# Side-chain choices in a minibinder against the pyrophosphokinase HPPK

The target, 2-amino-4-hydroxy-6-hydroxymethyldihydropteridine pyrophosphokinase (HPPK): MNKAYLLTGGNLGNRSDNLLTAYNYIKQYCGEIVRKSSIYETAAWGLENQPDFYNQVLLINTELKAHKLIETLLRIENIMGRERAVKMGPRTIDIDILFFNNDIINEPNLIVPHPRMHQRRFVLMPLAEIAPDFVHPVFNKSVAQLLEECADTLNVYKIDSNN

The starting 81-residue minibinder: MIPYLSFEIAKDKDGKILLILQDFKGNPEFIYDEENDKFKDPQIGKLYTLEEIAKIFNYTKEDLEELKKEFKEIKEEAKKQ

The predicted pose of the binder on its target:
């Protein structure tokens, strides 16, 4: 049995419904959802005038190994339709692996822990809500410490209660 | 080792040519910022050199040299657009 922290996010269509749909597909195909964060809203910095992103972090228990997990998550993204009118445009759903156990994986289609997570408040805020004391295996710092040290100043707002 | 990142020429909604560095799924990770000769993270606005990007993604020195070569080639291709 493996533990994984996943980030779900998107800014196309009904964002809350898309996160809920992803949650249900993950529960169906990946394993038991042990915890979920609140949903957080943040600005899209890419092309101008995009809708804000919703992001949520999930903790799951899974029988899948990391490579099978990423394959399954890509299938979920495809089922939900990875549609963009413009390369840098709004996205229906992205599902990223933040942590897989305490593993350090460094392969072309799978880098774990996620290589950018420590620089992004929209990741660290929801992650710190449910796993503030988890220690990042590369930096040897807790998620709470990473959030405190994060230089990203983009506003990130909690938009629902996990309770 | 197959690199996680690759270069792509894209257009924004106004038809402006963008040089992007995308992940294996085709998601843009960085956009080339010609004024600063650096790569911008479109999600947080921070600028990086290719050397900094290579370090973030655990590229070997050889992989970084290939990435620089690809960058030079795609810049020339973009000028023809």
């Amino acid at each position: 049995m493996n533990k994984a922290y996943l980030l779900t996010g998107g800014n196309l269509g009904n964002r809350s419904d898309n996160l809920l749909t992803a949650y249900n597909y993950i529960k169906q195909y990946c394993g038991e959802i042990v915890r979920k964060s609140s949903i957080y809203e943040t600005a899209a910095w890419g092309l101008e005038n995009q809708p804000d992103f919703y992001n949520q972090v999930l903790l799951i228990n899974t029988e899948l190994k990391a490579h099978k997990l990423i394959e399954t998550l890509l299938r979920i993204e495809n089922i939900m339709g990875r549609e963009r009118a413009v390369k840098m445009g709004p996205r229906t759903i992205d599902i990223d692996i933040l942590f897989f156990n305490n593993d350090i994986i460094n392969e072309p289609n799978l880098i774990v822990p996620h290589p950018r997570m420590h620089q992004r408040r929209f990741v660290l805020m929801p992650l710190a809500e449910i796993a503030p004391d988890f220690v990042h295996p590369v930096f040897n710092k807790s998620v709470a410490q990473l959030l405190e040290e994060c230089a990203d100043t983009l506003n990130v707002y909690k938009i629902d209660s996990n309770n | 080792m197959i690199p996680y990142l690759s270069f792509e020429i894209a257009k924004d909604k106004d038809g402006k040519i963008l040089l992007i560095l995308q992940d294996f799924k085709g998601n843009p990770e960085f956009i080339y910022d010609e004024e600063n000769d650096k790569f911008k993270d479109p999600q947080i606005g921070k600028l990086y050199t290719l050397e900094e990007i290579a370090k973030i993604f655990n590229y070997t020195k050889e992989d970084l040299e290939e990435l620089k070569k690809e960058f030079k080639e795609i810049k020339e291709e973009a000028k023809k657009q």

The site combined charged and nonpolar surfaces. Target Arg116 and Arg120 formed salt bridges with binder Glu29 and Asp41. Other contacts involved the target's loops at Trp45 and at Lys87 and Met88, its stretch from Pro108 to Pro115, and its Gln119, Phe122 and Asp152.

All structures here were modeled, and every effect on binding is a computed estimate that has not been tested experimentally. Each variant was compared with the parent sequence, meaning the best binder up to that point.

## Around the target's Arg116 and Arg120

Changing tyrosine 32 to phenylalanine and isoleucine 44 to threonine left the calculation essentially indifferent, so the parent sequence stayed. Neither residue at position 32 made steady contact with the target. Binder Ile44 had rested against target Asp152, which the smaller, more polar threonine only grazed. Elsewhere, binder Lys13 gained a salt bridge to target Glu48, so gains and losses may have balanced.

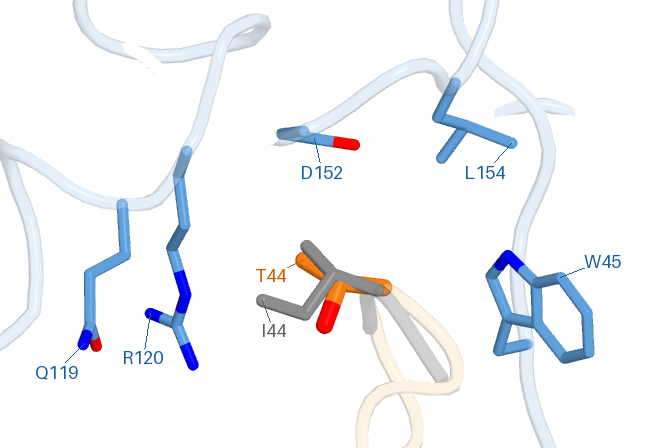
Isoleucine 44 to threonine near target Gln119, Arg120 and Asp152, with the old side chain gray, the new one orange and target residues blue. Each close-up shows one of several predicted models, with close polar atoms joined by dashes; the discussion ignores those that don't recur across predictions.

Isoleucine 2 to asparagine with phenylalanine 57 to tyrosine was favored by the calculation, and both were carried forward. On the binder's helix, Tyr57 kept phenylalanine's packing against target Ile111 and Pro115 and added a hydrogen bond to target Arg116. A ring tipped with a hydroxyl plausibly suited this boundary between nonpolar and charged surfaces.

The credit could not be assigned, however, because binder Asn2 also settled against target Pro108. The binder's unchanged Ile44 now reached target Arg120 and Phe122 as well.

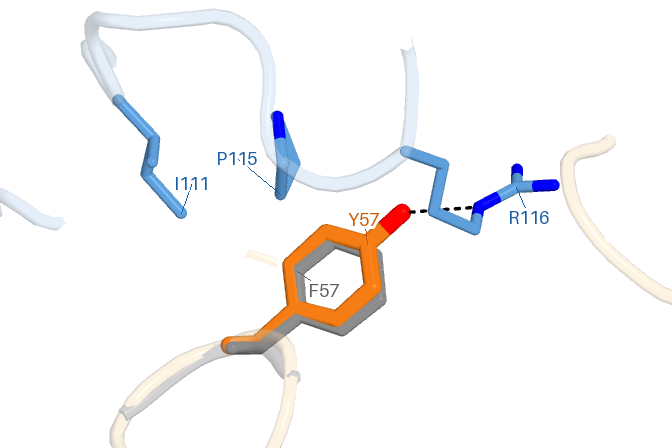
Phenylalanine 57 to tyrosine, with target Ile111, Pro115 and Arg116.

Proline 3 to leucine plus glutamine 43 to lysine was favored too, and became the parent sequence. Position 3 only brushed target Pro108 either way. In its binder loop, Lys43 lay against target Phe122 as glutamine had, but brought a positive charge near target Arg91 and Arg120. That would ordinarily be a cost, so the contacts did not explain the gain.

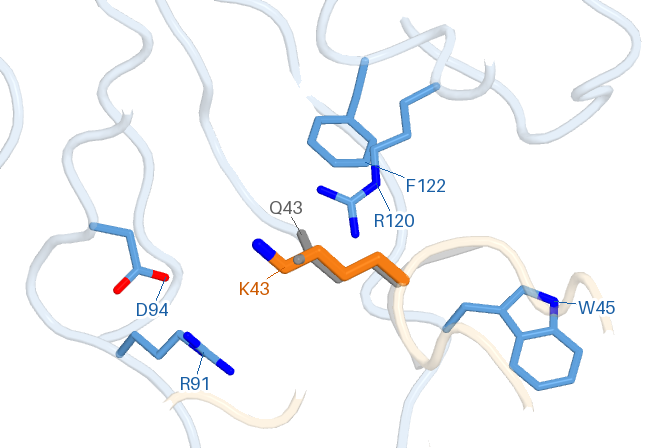
Glutamine 43 to lysine among target Arg91, Asp94, Arg120 and Phe122.

A variant with glutamate 29 to serine and isoleucine 44 to alanine was strongly disfavored by the calculation. On the binder's third strand, Ser29 hydrogen-bonded to target Arg116 but could not replace glutamate's salt bridges to the arginine pair. Alanine gave up the packing against target Arg120, Phe122 and Asp152, and the backbone hydrogen bond between binder Pro42 and target Gly46 disappeared. Lost charge pairing and lost packing could both have contributed.

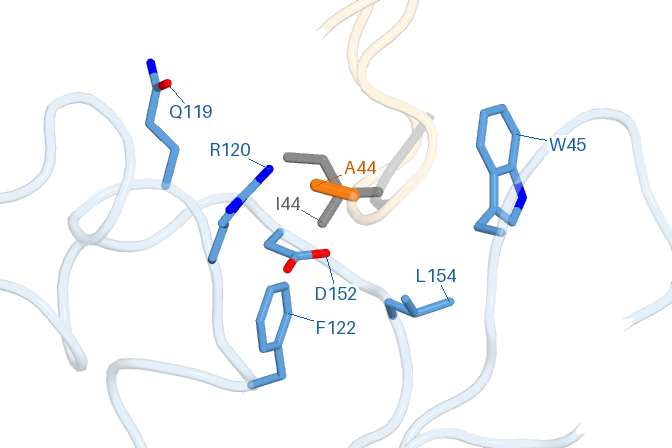
Isoleucine 44 to alanine, with target Arg120, Phe122 and Asp152.

## The target's loops at Pro108, Trp45 and Met88

Phenylalanine 24 to isoleucine together with lysine 40 to methionine was disfavored. Binder Ile24 kept the loop's contact with target Asn109 and added the neighboring Pro108. On the binder's fourth strand, Met40 packed against target Trp45, which lysine had only skimmed. The added contacts offered no clear reason for the setback.

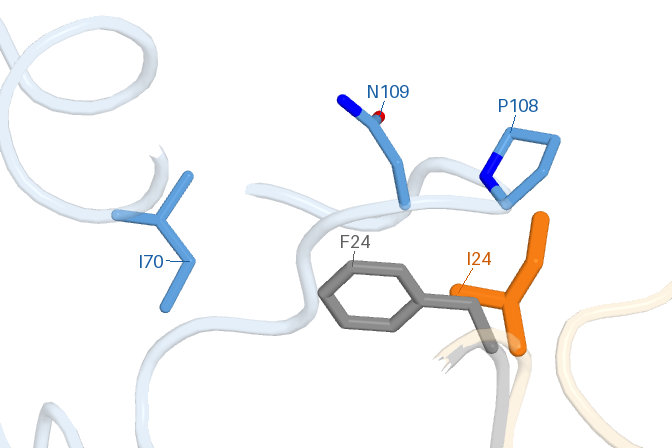
Phenylalanine 24 to isoleucine beside target Ile70, Pro108 and Asn109.

When leucine 3 to phenylalanine was paired with aspartate 12 to phenylalanine, the calculation disfavored the result. Binder Phe3 found no steady partner, while Phe12, on the first strand, lay against target Leu47, Val86 and Met88. That nonpolar patch was a reasonable match for a ring, but binder Pro42 lost its backbone bond to target Gly46, perhaps because the added bulk shifted the fit.

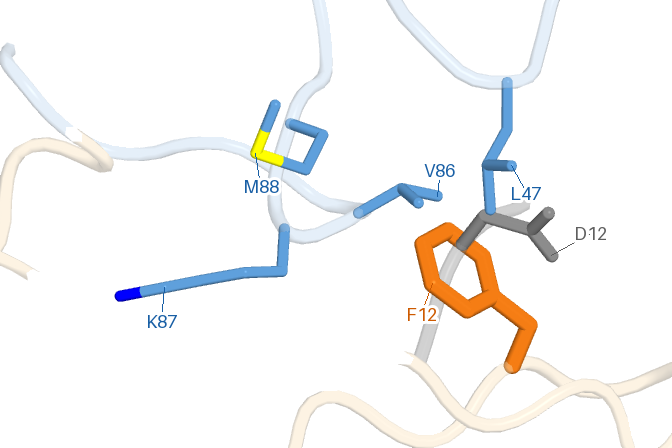
Aspartate 12 to phenylalanine near target Leu47, Val86 and Met88, with the old binder superimposed on the new pose.

The combination of tyrosine 4 to tryptophan, lysine 11 to threonine and leucine 18 to valine was also disfavored. Binder Trp4 retained packing with target Pro108 and Ile111 but not Asn109, and position 11 remained peripheral. Shortening leucine on the second strand removed its contact with target Leu47, and the backbone bond to target Gly46 went too. A looser fit against that target loop was one possible cause.

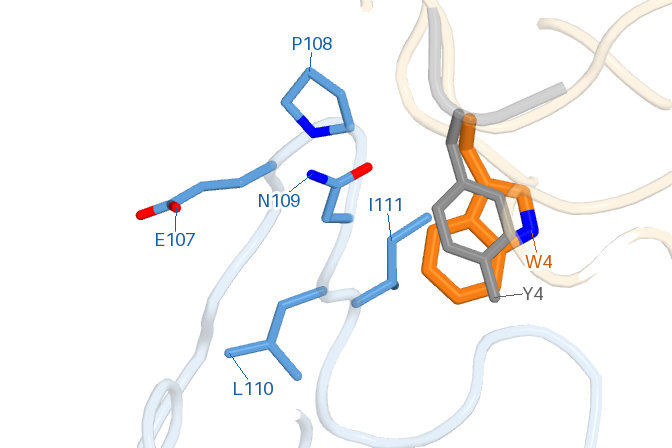
Tyrosine 4 to tryptophan, with target Pro108, Asn109 and Ile111.

Asparagine 2 to phenylalanine, tyrosine 4 to glutamine and lysine 13 to alanine were jointly disfavored by the calculation. Binder Phe2 stayed on target Pro108, and binder Gln4 hydrogen-bonded to target Asn106 while lying along the target's Glu107, Pro108 and Ile111. Alanine at position 13 shed only glancing contacts. Little looked harmful locally, although the backbone bond to target Gly46 was again missing.

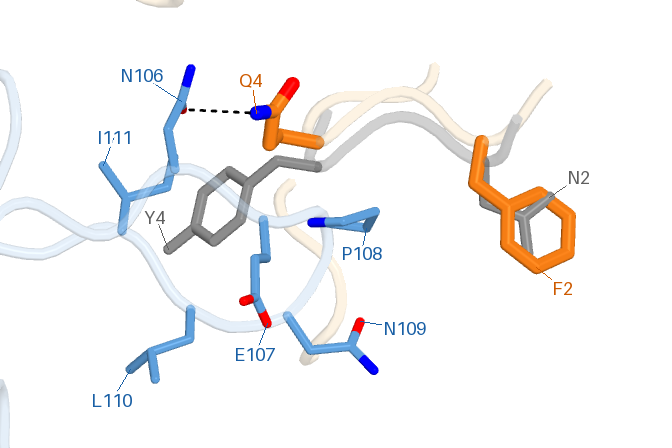
Tyrosine 4 to glutamine and asparagine 2 to phenylalanine along target Asn106 through Ile111.

## The target's Pro115, Gln119 and Asp152

Substituting lysine 40 to tryptophan and tyrosine 48 to histidine gave a strongly disfavored variant. Binder Trp40 packed against target Trp45, but the shorter histidine on the fifth strand lost tyrosine's hydrogen bond and packing with target Gln119. Binder Asp41 also lost its salt bridge to target Arg120. These losses may have outweighed gains elsewhere, including a salt bridge from binder Lys25 to target Asp96.

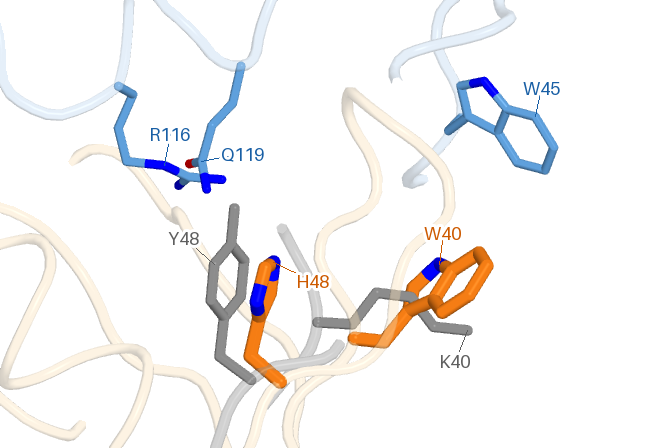
Tyrosine 48 to histidine and lysine 40 to tryptophan, with target Trp45, Arg116 and Gln119.

Isoleucine 44 to aspartate with asparagine 58 to alanine was heavily disfavored by the calculation. Binder Asp44 replaced nonpolar packing with a negative charge close to target Asp152, where repulsion was likely. Alanine, in the loop after the binder's helix, could not keep asparagine's hydrogen bond to target Asn106. Either substitution could have carried much of the cost.

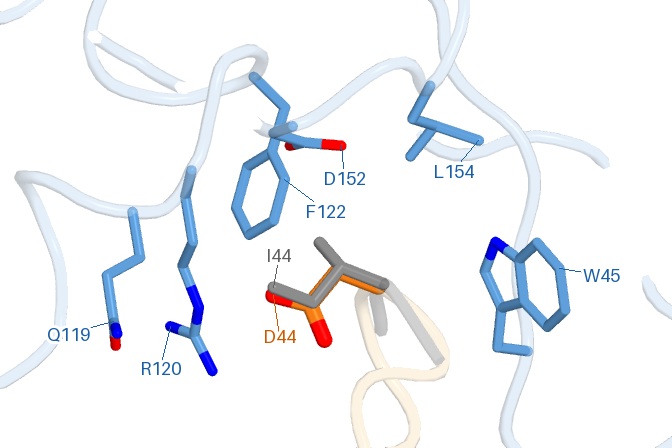
Isoleucine 44 to aspartate near target Arg120, Phe122 and Asp152.

With isoleucine 44 to methionine and tyrosine 57 to histidine, the design was again strongly disfavored. The flexible, unbranched methionine kept contact with target Asp152 but lost the target's Arg120 and Phe122. Binder His57 held on to target Pro115 while giving up the packing with target Ile111 and the hydrogen bond to target Arg116. Shape and reach may therefore have mattered more than simply staying nonpolar or aromatic.

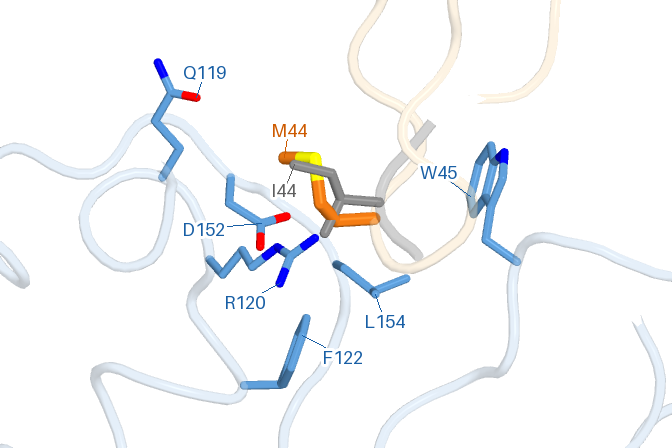
Isoleucine 44 to methionine, with target Arg120, Phe122 and Asp152.

Phenylalanine 24 to leucine, proline 28 to alanine and isoleucine 56 to histidine were disfavored by a wide margin. In the parent sequence, binder Phe24 had touched target Asn109, binder Pro28 had met target Lys87 and Met88, and binder Ile56 had covered target Pro115 and Arg116. The variant could not be placed reliably, so its contacts were unknown. Loosening a loop while disturbing separate packing sites may have been too disruptive.

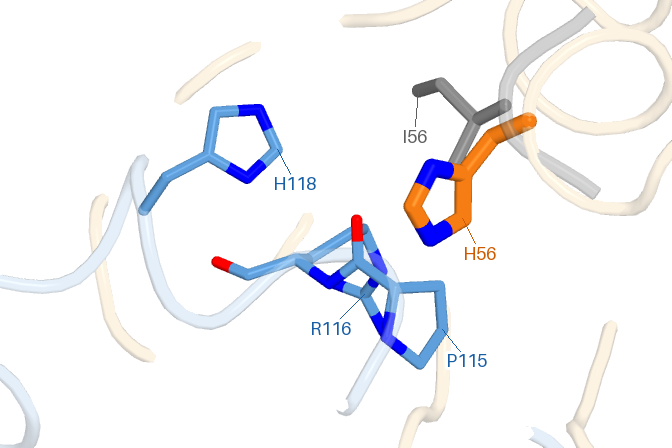
Isoleucine 56 to histidine near target Pro115, Arg116 and His118, with the variant superimposed on the earlier design's pose.

## The target's Met88 and Phe122

Methionine 1 to lysine, isoleucine 31 to valine and lysine 46 to methionine were favored by the calculation, and all entered the parent sequence. Position 1 still had no steady contact, binder Val31 kept the third strand's packing against target Met88, and binder Met46 kept the fifth strand's against target Gln119.

Those contacts did not explain the improvement. It may have been indirect, since binder Lys43 gained a salt bridge to target Asp94, although binder Asn27 lost a hydrogen bond to target Arg84.

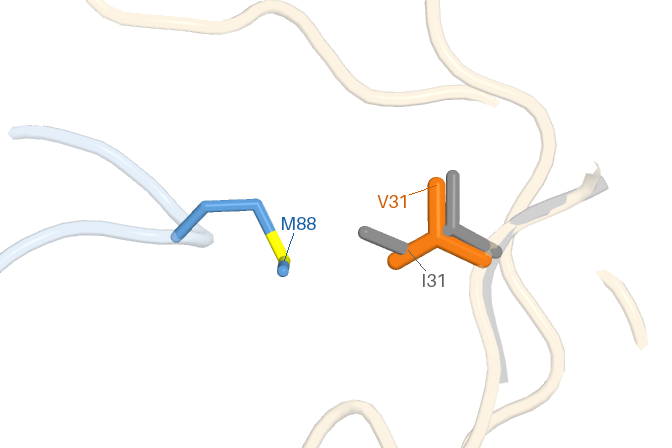
Isoleucine 31 to valine beside target Met88.

Tyrosine 4 to asparagine plus lysine 43 to histidine was disfavored relative to this parent sequence. Binder Asn4 still packed against target Pro108 and Ile111 and added a hydrogen bond to that proline's backbone. Binder His43 stayed on target Phe122 but lacked the salt bridge to target Asp94, a plausible cost of a shorter, mostly neutral side chain.

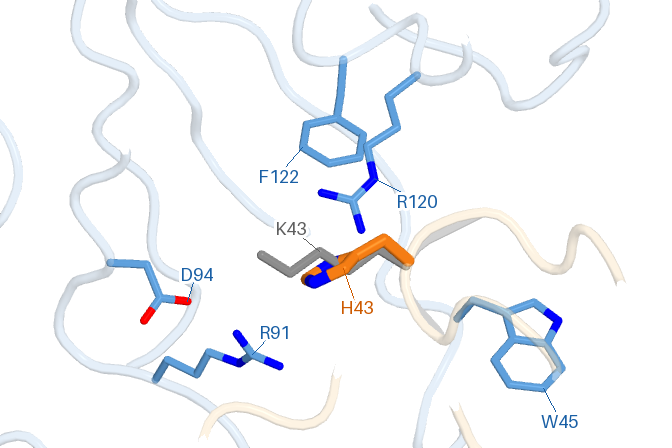
Lysine 43 to histidine, with target Asp94, Arg120 and Phe122.

For lysine 43 to aspartate with isoleucine 44 to threonine, the calculation was unfavorable as well. Binder Asp43 traded the salt bridge with target Asp94 for bridges to target Arg91 and Arg120, a seemingly good charge match. Threonine, however, lost the packing against target Arg120 and Phe122. It may have been tolerated earlier because isoleucine had not yet made those contacts, but neither variant isolated its effect.

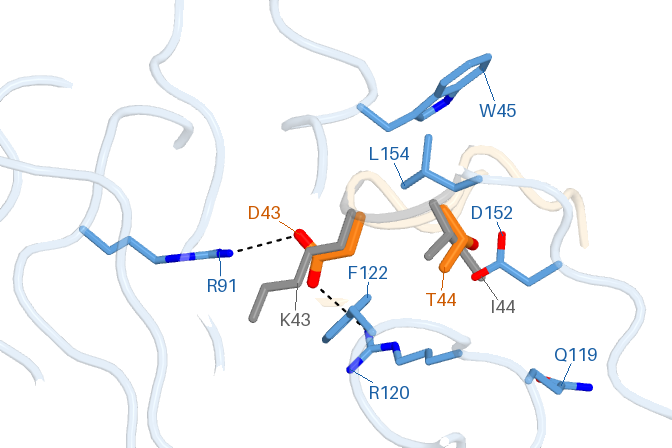
Lysine 43 to aspartate and isoleucine 44 to threonine among target Arg91, Arg120, Phe122 and Asp152.

Valine 31 to glutamate with proline 42 to asparagine was disfavored by the calculation. The charged glutamate scarcely reached the target's nonpolar Met88. Binder Asn42 hydrogen-bonded to target Arg116 and Arg120 but gave up proline's packing on target Met88 and its backbone bond to target Gly46. Binder Glu29 also lost its salt bridge to target Arg120, suggesting that the new polar contacts competed with an existing one.

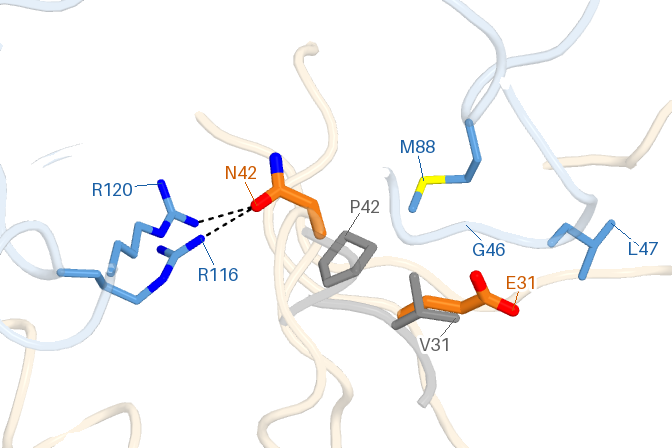
Proline 42 to asparagine and valine 31 to glutamate, with target Gly46, Met88, Arg116 and Arg120.

## The whole interface

The best design carried Lys1, Asn2, Leu3, Val31, Lys43, Met46 and Tyr57, and the calculation strongly favored it over the starting binder.

Its sequence: KNLYLSFEIAKDKDGKILLILQDFKGNPEFVYDEENDKFKDPKIGMLYTLEEIAKIYNYTKEDLEELKKEFKEIKEEAKKQ

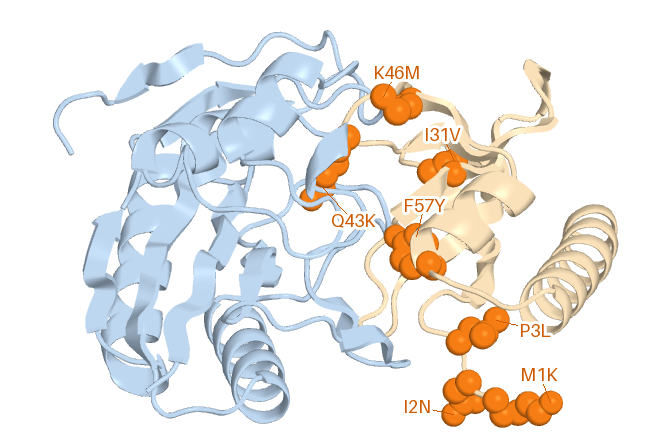
The final complex, with the target pale blue, the binder pale orange and side chains that differ from the start as orange spheres.

The predictions favored a binder with acidic side chains at positions 29 and 41, facing target Arg116 and Arg120. Around these they favored tyrosines at 48 and 57 that could both pack and hydrogen-bond, a branched nonpolar isoleucine at 44, and a lysine at 43 long enough to reach target Asp94. Compact nonpolar residues at 28, 31 and 42 covered target Met88, while binder Tyr4, Phe24 and Ile56 lined the target's stretch from Pro108 to Pro115.

Because every variant combined substitutions, these preferences remained inferences. The predictions argued against removing the charge at 29, placing an acid at 31 or 44, shortening the tyrosines at 48 or 57 to histidine, and disturbing the backbone bond between binder Pro42 and target Gly46. Extra nonpolar contact at positions 12 or 40 was not enough to improve predicted binding in the combinations tried.